# Fitting a minibinder to a DUF4180 protein

The target, a DUF4180 domain-containing protein from Paenibacillus: MNYQLVEKNSQTIIVVTSAEPPIATGKEANSFNEACMEHNALRLIVYAEALSEDFFNLRTGLAGEILQKFVNFSLQVAIVTTNGSLIQGRMKELLVESNRGNMFRVFASQAEAEIWLAGS

The starting design, an 80-residue minibinder: MKPFSEMSFEELMEAFDKASGGADAEEFPPILFDLMRELRKRIENGDDEEEKEDYYYFLVRVALAFASVLWARRERRRRQ

Predicted structure:
Amino acid sequence: MNYQLVEKNSQTIIVVTSAEPPIATGKEANSFNEACMEHNALRLIVYAEALSEDFFNLRTGLAGEILQKFVNFSLQVAIVTTNGSLIQGRMKELLVESNRGNMFRVFASQAEAEIWLAGS
Amino acid sequence: MKPFSEMSFEELMEAFDKASGGADAEEFPPILFDLMRELRKRIENGDDEEEKEDYYYFLVRVALAFASVLWARRERRRRQ
Repeated sequence: MNYQLVEKNSQTIIVVTSAEPPIATGKEANSFNEACMEHNALRLIVYAEALSEDFFNLRTGLAGEILQKFVNFSLQVAIVTTNGSLIQGRMKELLVESNRGNMFRVFASQAEAEIWLAGS
Repeated sequence: MKPFSEMSFEELMEAFDKASGGADAEEFPPILFDLMRELRKRIENGDDEEEKEDYYYFLVRVALAFASVLWARRERRRRQ
């Protein structure tokens, strides 16, 4: 898992740019929480390339499993993707609801995600 | 109110929407737990992939609602 630290408004943000292979299980997703704990960070940006396509297919159950881990560790998480075709059907409806909340949102750019996470 | 096990998917969504609109933080977590239990049961017993998508969608919505309750509680303590 490849990640960087970004400091914004005195907040440490973990930015996961990729994983080889992409994160495809809840067990593999423990790496997100471990990186956050290692750096005392509660804010996470994950590029869609770091996630298996199964994340965006609700029938796999992967999104529910990973999001539950984020909630359990009190993380605020932004997904960054420029590929809007990943977001269709029930996933699109879900993200409309999620974007009203403060736990999980999706953005087209890292800059937008940082503005949201740093303004919390 | 009839048991969640007797409700259709649409009825479960309506029950969730009404409970979230009521804004009673003490009542809301037990309702969320009961909804999660029923949704997981339907996922485990079902064999229709389209229905599984709807149930997983709703399960994630319920988890996000729970996160909102925890966030609101944290905000009240921070302002104290």

The site was a largely helical patch of the target, with the binder's third helix lying across it. At one end, the target's Arg59 and Arg90 met a cluster of acidic binder residues. The middle offered the target's hydrophobic Leu58, Leu94 and Phe104, and at the far end its Val71, Gln76, Asn102 and Met103 received the binder's Ala67 and Trp71.

All structures and binding outcomes here were computed, not measured. Each trial mutated the binder, starting from the best design so far, and was judged against that design.

## Along the third helix

Trial 1 introduced Y56N and L70R, and with them affinity for the target was predicted to increase. The binder's Tyr56 had rested against the target's Leu58, Arg59 and Gly61. The smaller Asn56 stayed against Leu58 and Gly61 and added a hydrogen bond to the Leu58 backbone. Farther along, the binder's Leu70 had found no lasting partner, whereas Arg70 hydrogen-bonded to the target's Ser74 and the backbone of its Val71.

Exposed backbone groups are natural partners for an amide or a guanidinium group, so either mutation could have helped. Both were carried forward.

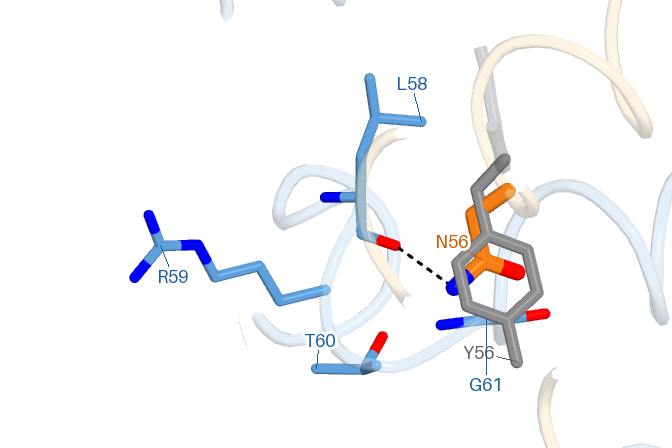
Y56N, with the old side chain in gray, the new one in orange, and the target's Leu58, Arg59, Thr60 and Gly61 in blue. Each close-up shows one of several predicted models, with close polar atoms joined by dashes; the text follows the consensus of the predictions, so the two can differ.

With R61N and F66Y applied in trial 2, modelled binding was maintained. The binder's residue 61 only grazed the target's Leu94, whether arginine or asparagine, and Tyr66 leaned on the target's Val71 just as Phe66 had. Elsewhere, the binder's Glu53 gained a salt bridge to the target's Arg90, while its Glu44 came close to the like-charged Glu65 of the target. Those effects may have offset each other. Neither mutation was kept.

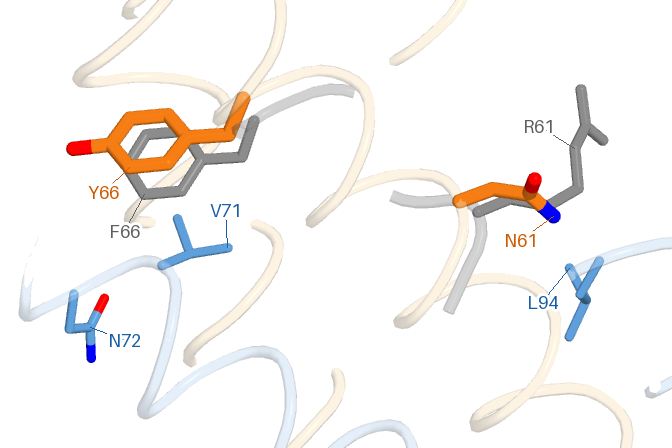
F66Y and R61N with the target's Val71, Asn72 and Leu94.

Trial 3 tested N56R, and the story for this variant was weaker predicted binding. The binder's Asn56 had fitted against the target's Leu58 and Gly61 with a backbone hydrogen bond, but Arg56 could not be placed reliably. A long, positive side chain may be hard to accommodate so close to the target's backbone and its Arg59, though there were no dependable contacts to confirm this. Asn56 stayed.

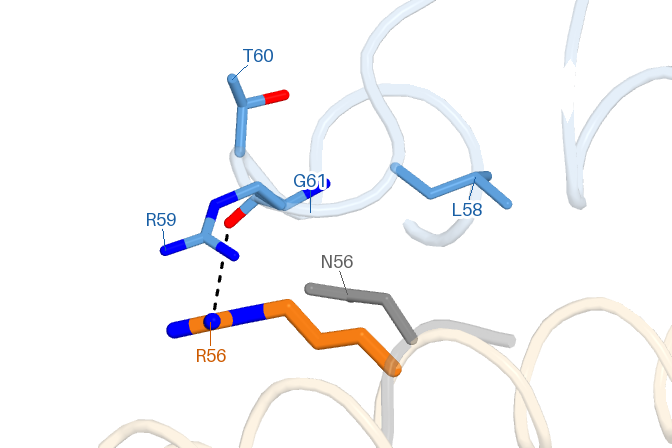
N56R beside the target's Leu58, Arg59, Thr60 and Gly61.

In trial 4, there was reason to expect that M36I and R74N made binding neither stronger nor weaker. Met36, on the binder's second helix, had lain against the target's Gln68, and Ile36 lost that contact. The binder's residue 74 just brushed the target's Ser74 before and after. Hydrogen bonds to the target's Gln68 and Ser74 disappeared elsewhere, while packing against its Arg90 and Glu93 appeared, perhaps an even trade. The pair was set aside.

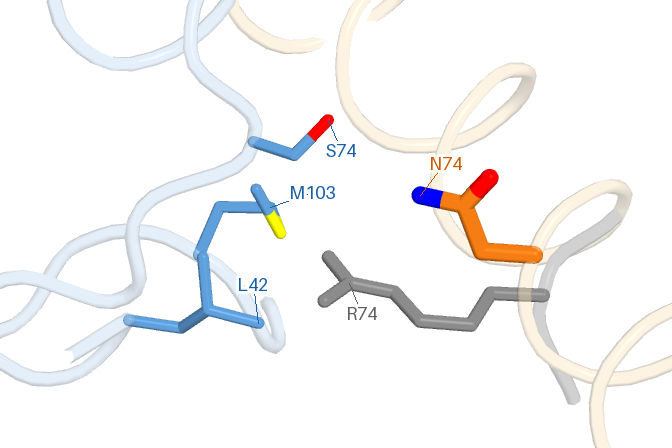
R74N with the target's Leu42, Ser74 and Met103.

The computed binding call for E53W, in trial 5, was a loss. The binder's Glu53 had both packed against the target's Arg59 and formed a salt bridge with it, while the position of Trp53 remained uncertain. Tryptophan cannot supply a negative charge, so a plausible reading is that this arginine-rich end of the site preferred an acid to a bulky ring. Glu53 was retained.

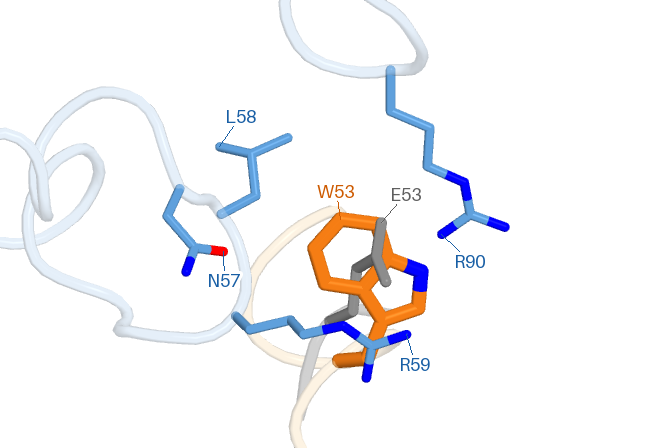
E53W among the target's Asn57, Leu58, Arg59 and Arg90.

## The target's Val71 rim and Leu94 patch

In trial 6, the F66R variant was predicted to outperform the best design so far. The binder's Phe66 had simply packed against the target's Val71. Arg66 preserved that contact and added a hydrogen bond to the target's Asn72. The binder's Arg74 also reached the backbone of the target's Ser74, although its Leu59 left the target's Gly64.

Arginine has a hydrocarbon stem and a polar tip, which probably suited a spot where a valine sits beside an asparagine. As the only mutation, F66R earned the credit and was carried forward.

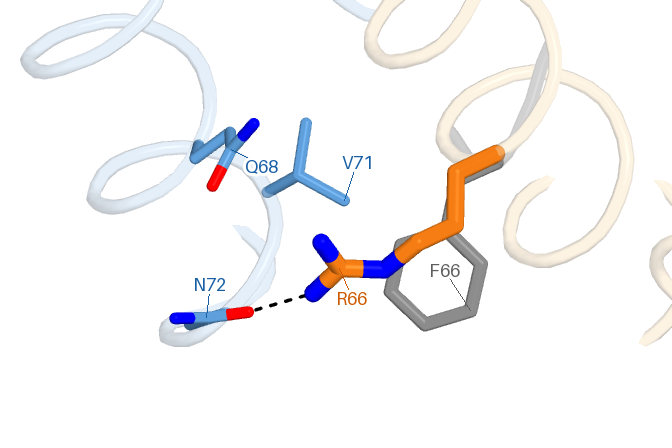
F66R with the target's Gln68, Val71 and Asn72.

Given V60F and W71L in trial 7, affinity was expected to stay put. The binder's Val60 had touched the target's Leu94, and Phe60 extended to Ala63, Leu67 and Phe104 as well. Meanwhile, shrinking the binder's Trp71 to leucine gave up the target's Gln76 but held on to Asn102 and Met103. Fuller packing in the middle may have been cancelled by thinner packing at the end, or neither may have mattered much. Both were left behind.

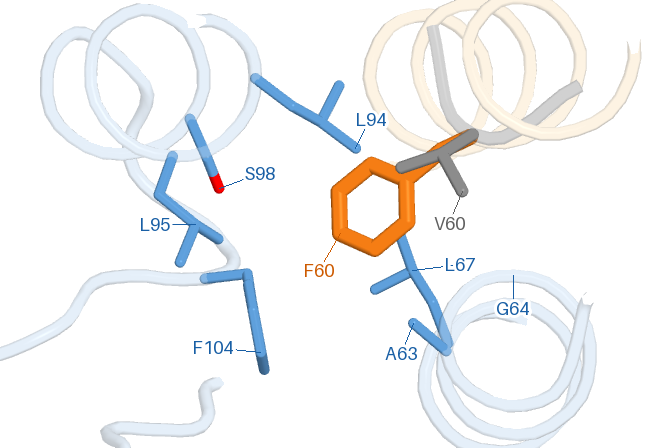
V60F amid target residues including Ala63, Leu67, Leu94 and Phe104.

With R66E and R70L in place for trial 8, predicted binding held steady. The binder's Glu66 still lay against the target's Val71 and hydrogen-bonded to Gln68 instead of Asn72. Its Leu70 lost the arginine's hydrogen bonds to the target's Val71 and Ser74. Evidently a positive charge was not essential at position 66, and Arg70 was dispensable in this setting, which hints that Asn56 mattered more in trial 1. The design kept both arginines.

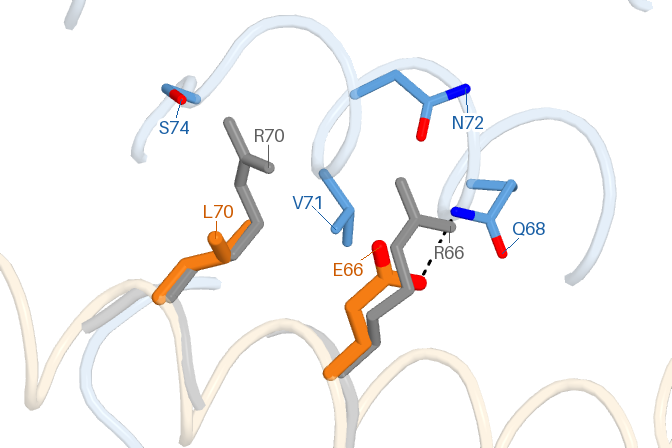
R66E and R70L with the target's Gln68, Val71, Asn72 and Ser74.

Trial 9 combined E49Y and L64H, and the upshot was a variant modelled to bind about the same. The binder's Tyr49 packed against the target's Arg59, as Glu49 had, and added a hydrogen bond. Where the binder's Leu64 had met only the target's Ser98, His64 hydrogen-bonded to it and also touched Leu94 and Glu97. The extra contacts brought no predicted benefit, possibly because polar groups must give up water to make them. Neither mutation was adopted.

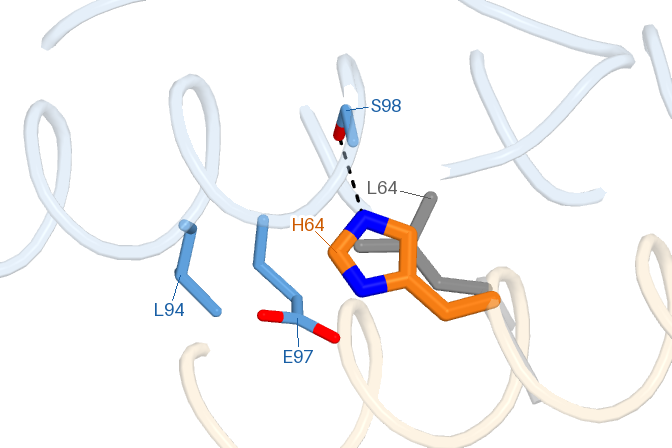
L64H with the target's Leu94, Glu97 and Ser98.

In trial 10, R66Y and R74H were expected to make binding weaker. The binder's Tyr66 kept the packing against the target's Val71 but lost the hydrogen bond to Asn72, and His74 lost the bond that Arg74 had made to the target's Ser74 backbone. New contacts elsewhere, including a salt bridge from the binder's Arg40 to the target's Glu65, did not compensate. Returning to an aromatic ring at 66 probably undid the gain of trial 6, though His74 may have contributed. The pair was dropped.

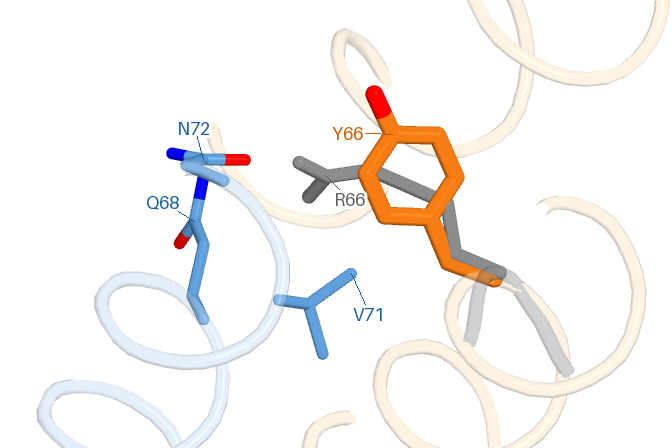
R66Y beside the target's Gln68, Val71 and Asn72.

## Around the target's Gly61, Gln68 and Ser98

For R40H and N56V in trial 11, the predicted result was a loss of binding. The binder's residue 40 only skimmed the target's Gln68 in either form. Its Val56 sat against the target's Leu58 and Gly61, but a valine side chain cannot make the backbone hydrogen bond of Asn56. That missing bond is the likeliest explanation, although several other contacts shifted and the two mutations were not tested apart. Neither was kept.

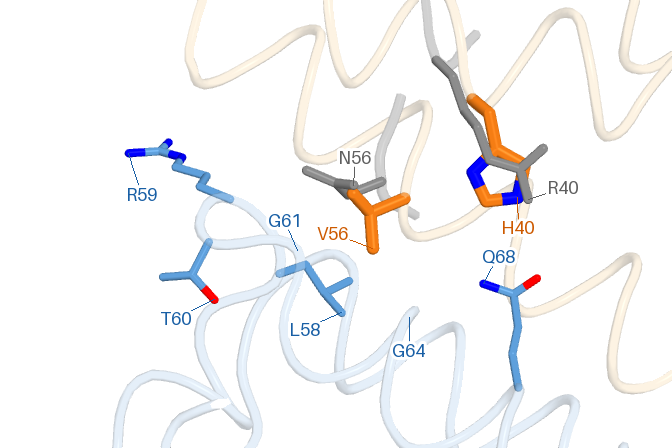
N56V and R40H with target residues including Leu58, Gly61, Gly64 and Gln68.

In the case of R40S and E50L, trial 12, computed affinity stayed where it was. The binder's Arg40 and Glu50 had made only glancing contact with the target's Gln68 and Arg59, respectively, and their replacements made no persistent contact at all. There was apparently little to lose at either position, which also points toward N56V as the trouble in the previous trial. The best design so far was unchanged.

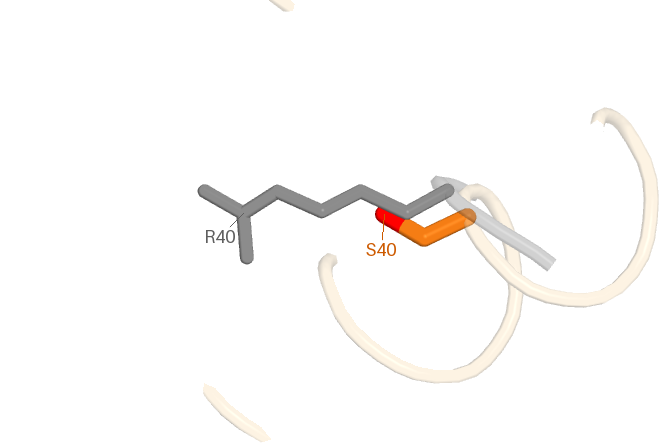
R40S, with the old binder laid onto the new pose and no target residue near enough to draw.

With L64A applied in trial 13, predicted binding was reduced. The binder's Leu64 had rested on the target's Ser98, and Ala64 no longer held any contact. Since histidine had been tolerated here in trial 9, the position seemed to need a side chain large enough to reach the target, though not necessarily a hydrophobic one. Leu64 stayed.

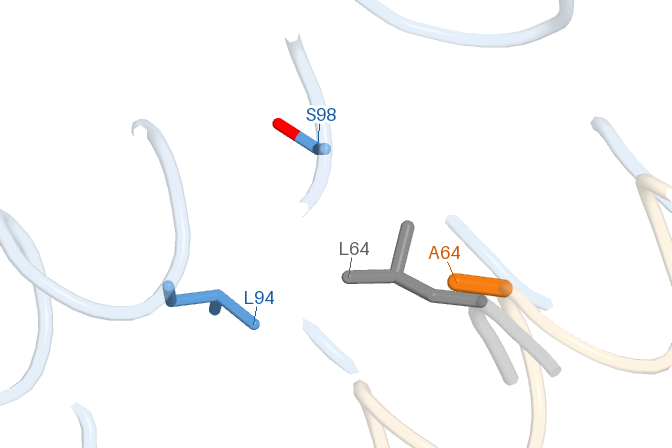
L64A with the target's Leu94 and Ser98.

Trial 14 paired F9Y with R66V, and the bottom line was worse modelled binding. Phe9, on the binder's first helix, had scarcely reached the target's Arg90, and Tyr9 lost even that. The binder's Val66 maintained contact with the target's Val71 but offered nothing to Asn72, and its Ala67 slipped off Val71. This fitted the idea that packing alone was second best at position 66, though F9Y could not be cleared of blame. Both were discarded.

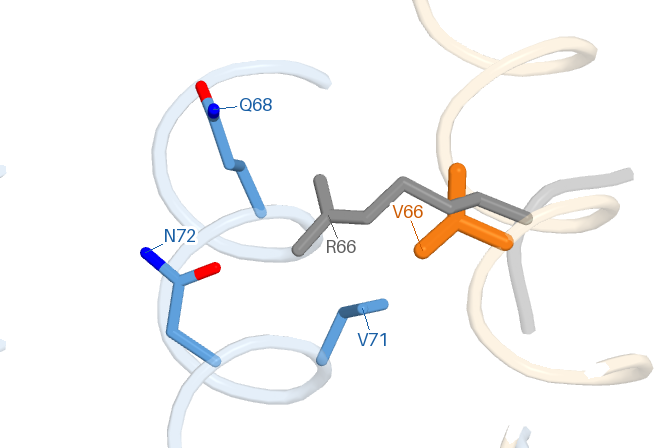
R66V next to the target's Gln68, Val71 and Asn72.

## The flanks, from the target's Gln68 to its Glu97

In trial 15, there was reason to expect that Y57I and V62T made binding stronger. The binder's Ile57 met the same target residues as Tyr57, namely Leu58, Arg90 and Leu94, with a more compact side chain. Its Val62 had lacked a steady partner, while Thr62, similar in shape but carrying a hydroxyl, hydrogen-bonded to the target's Gln68.

The binder's Arg61 also formed a salt bridge with the target's Glu97, as some contacts with the target's Val71 and Ser74 fell away. The helix may have settled a little differently, but the credit could not be divided. Both mutations were carried forward.

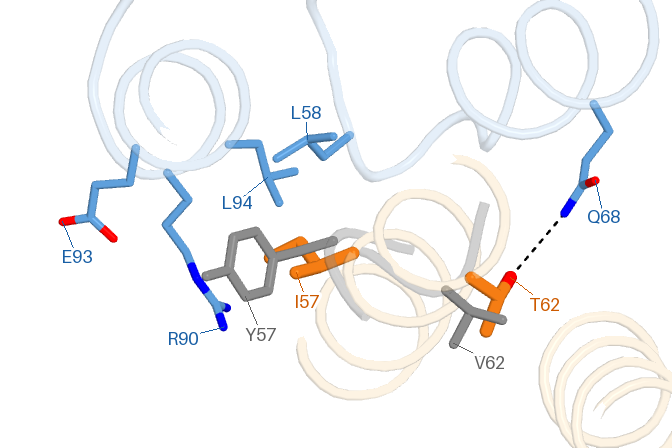
Y57I and V62T with the target's Leu58, Gln68, Arg90, Glu93 and Leu94.

The M36V and R40M variant of trial 16 surpassed the best design so far in predicted binding. Both positions lie on the binder's second helix, and both had been only lightly in touch with the target's Gln68. Now Val36 packed against Gln68, and Met40 lay over the target's Gly61 and Glu65. The binder's Ile43 also reached the target's Thr60 and Gly61, and its Phe28 reached Asn72, although losses included the salt bridge from its Glu53 to the target's Arg59.

Glycine leaves a shallow surface that a flexible, nonpolar side chain can cover, so the pair may have let the second helix join the interface more fully. Both were kept.

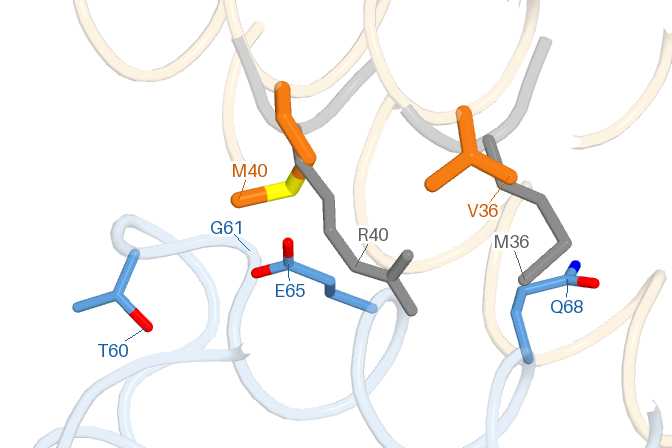
R40M and M36V with the target's Thr60, Gly61, Glu65 and Gln68, the old binder laid onto the new pose.

Under K52Q and R61E in trial 17, affinity was predicted to fall sharply. The binder's Lys52 had packed against the target's Arg59, whereas Gln52 only brushed it and Leu58. The binder's Arg61 had lain on the target's Leu94 and paired with Glu97, and Glu61 instead put a negative charge beside that acid. Several contacts gained in trial 16 vanished too.

Turning attraction into repulsion was probably the main cause, though K52Q may have shared in it. Asn61 had been tolerated in trial 2, but it was uncharged, and there had been no salt bridge to lose. Neither mutation was kept.

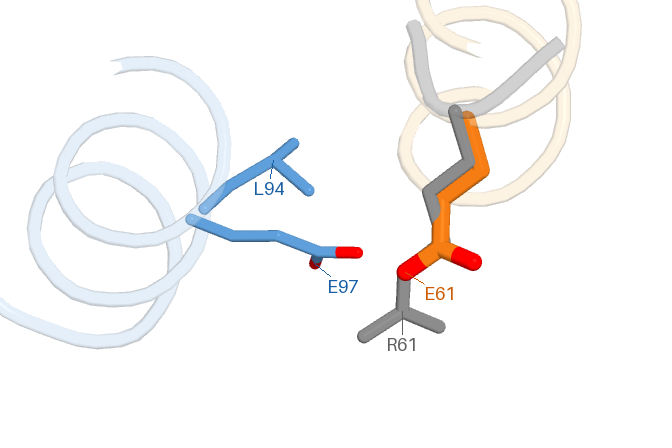
R61E with the target's Leu94 and Glu97.

## The whole interface

The best design overall came from trial 16 and carried M36V, R40M, Y56N, Y57I, V62T, F66R and L70R. It was predicted to bind far better than the starting design, and its interface was modelled with confidence.

Its sequence: MKPFSEMSFEELMEAFDKASGGADAEEFPPILFDLVRELMKRIENGDDEEEKEDYNIFLVRTALARASVRWARRERRRRQ

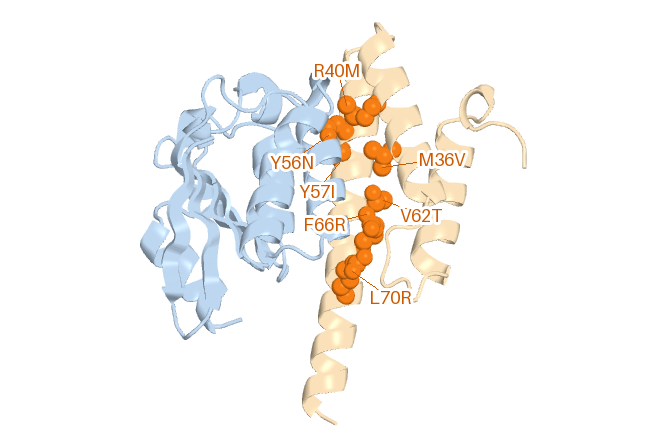
The whole final complex, with the target in pale blue, the binder in pale orange and the side chains that differ from the start as orange spheres.

The predictions favored a binder helix with nonpolar residues at 57 and 60 over the target's Leu58 and Leu94 patch, and enough bulk at 64 to reach its Ser98. Around that core they favored well-placed polar groups: the binder's Asn56 for the target's Leu58 backbone, Thr62 for its Gln68, and a residue at 66 that both covered its Val71 and hydrogen-bonded to Asn72 or Gln68. They also favored an acid at binder position 53 near the target's Arg59 and Arg90, Arg61 opposite the target's Glu97, and the nonpolar pair of Val36 and Met40 on the second helix. Several of these preferences rested on paired mutations, as did the apparent tolerance at binder positions 49, 50, 70, 71 and 74.

The predictions argued against arginine or valine at binder position 56, tryptophan at 53, alanine at 64, a side chain that only packed at 66 and, probably most of all, a negative charge at 61.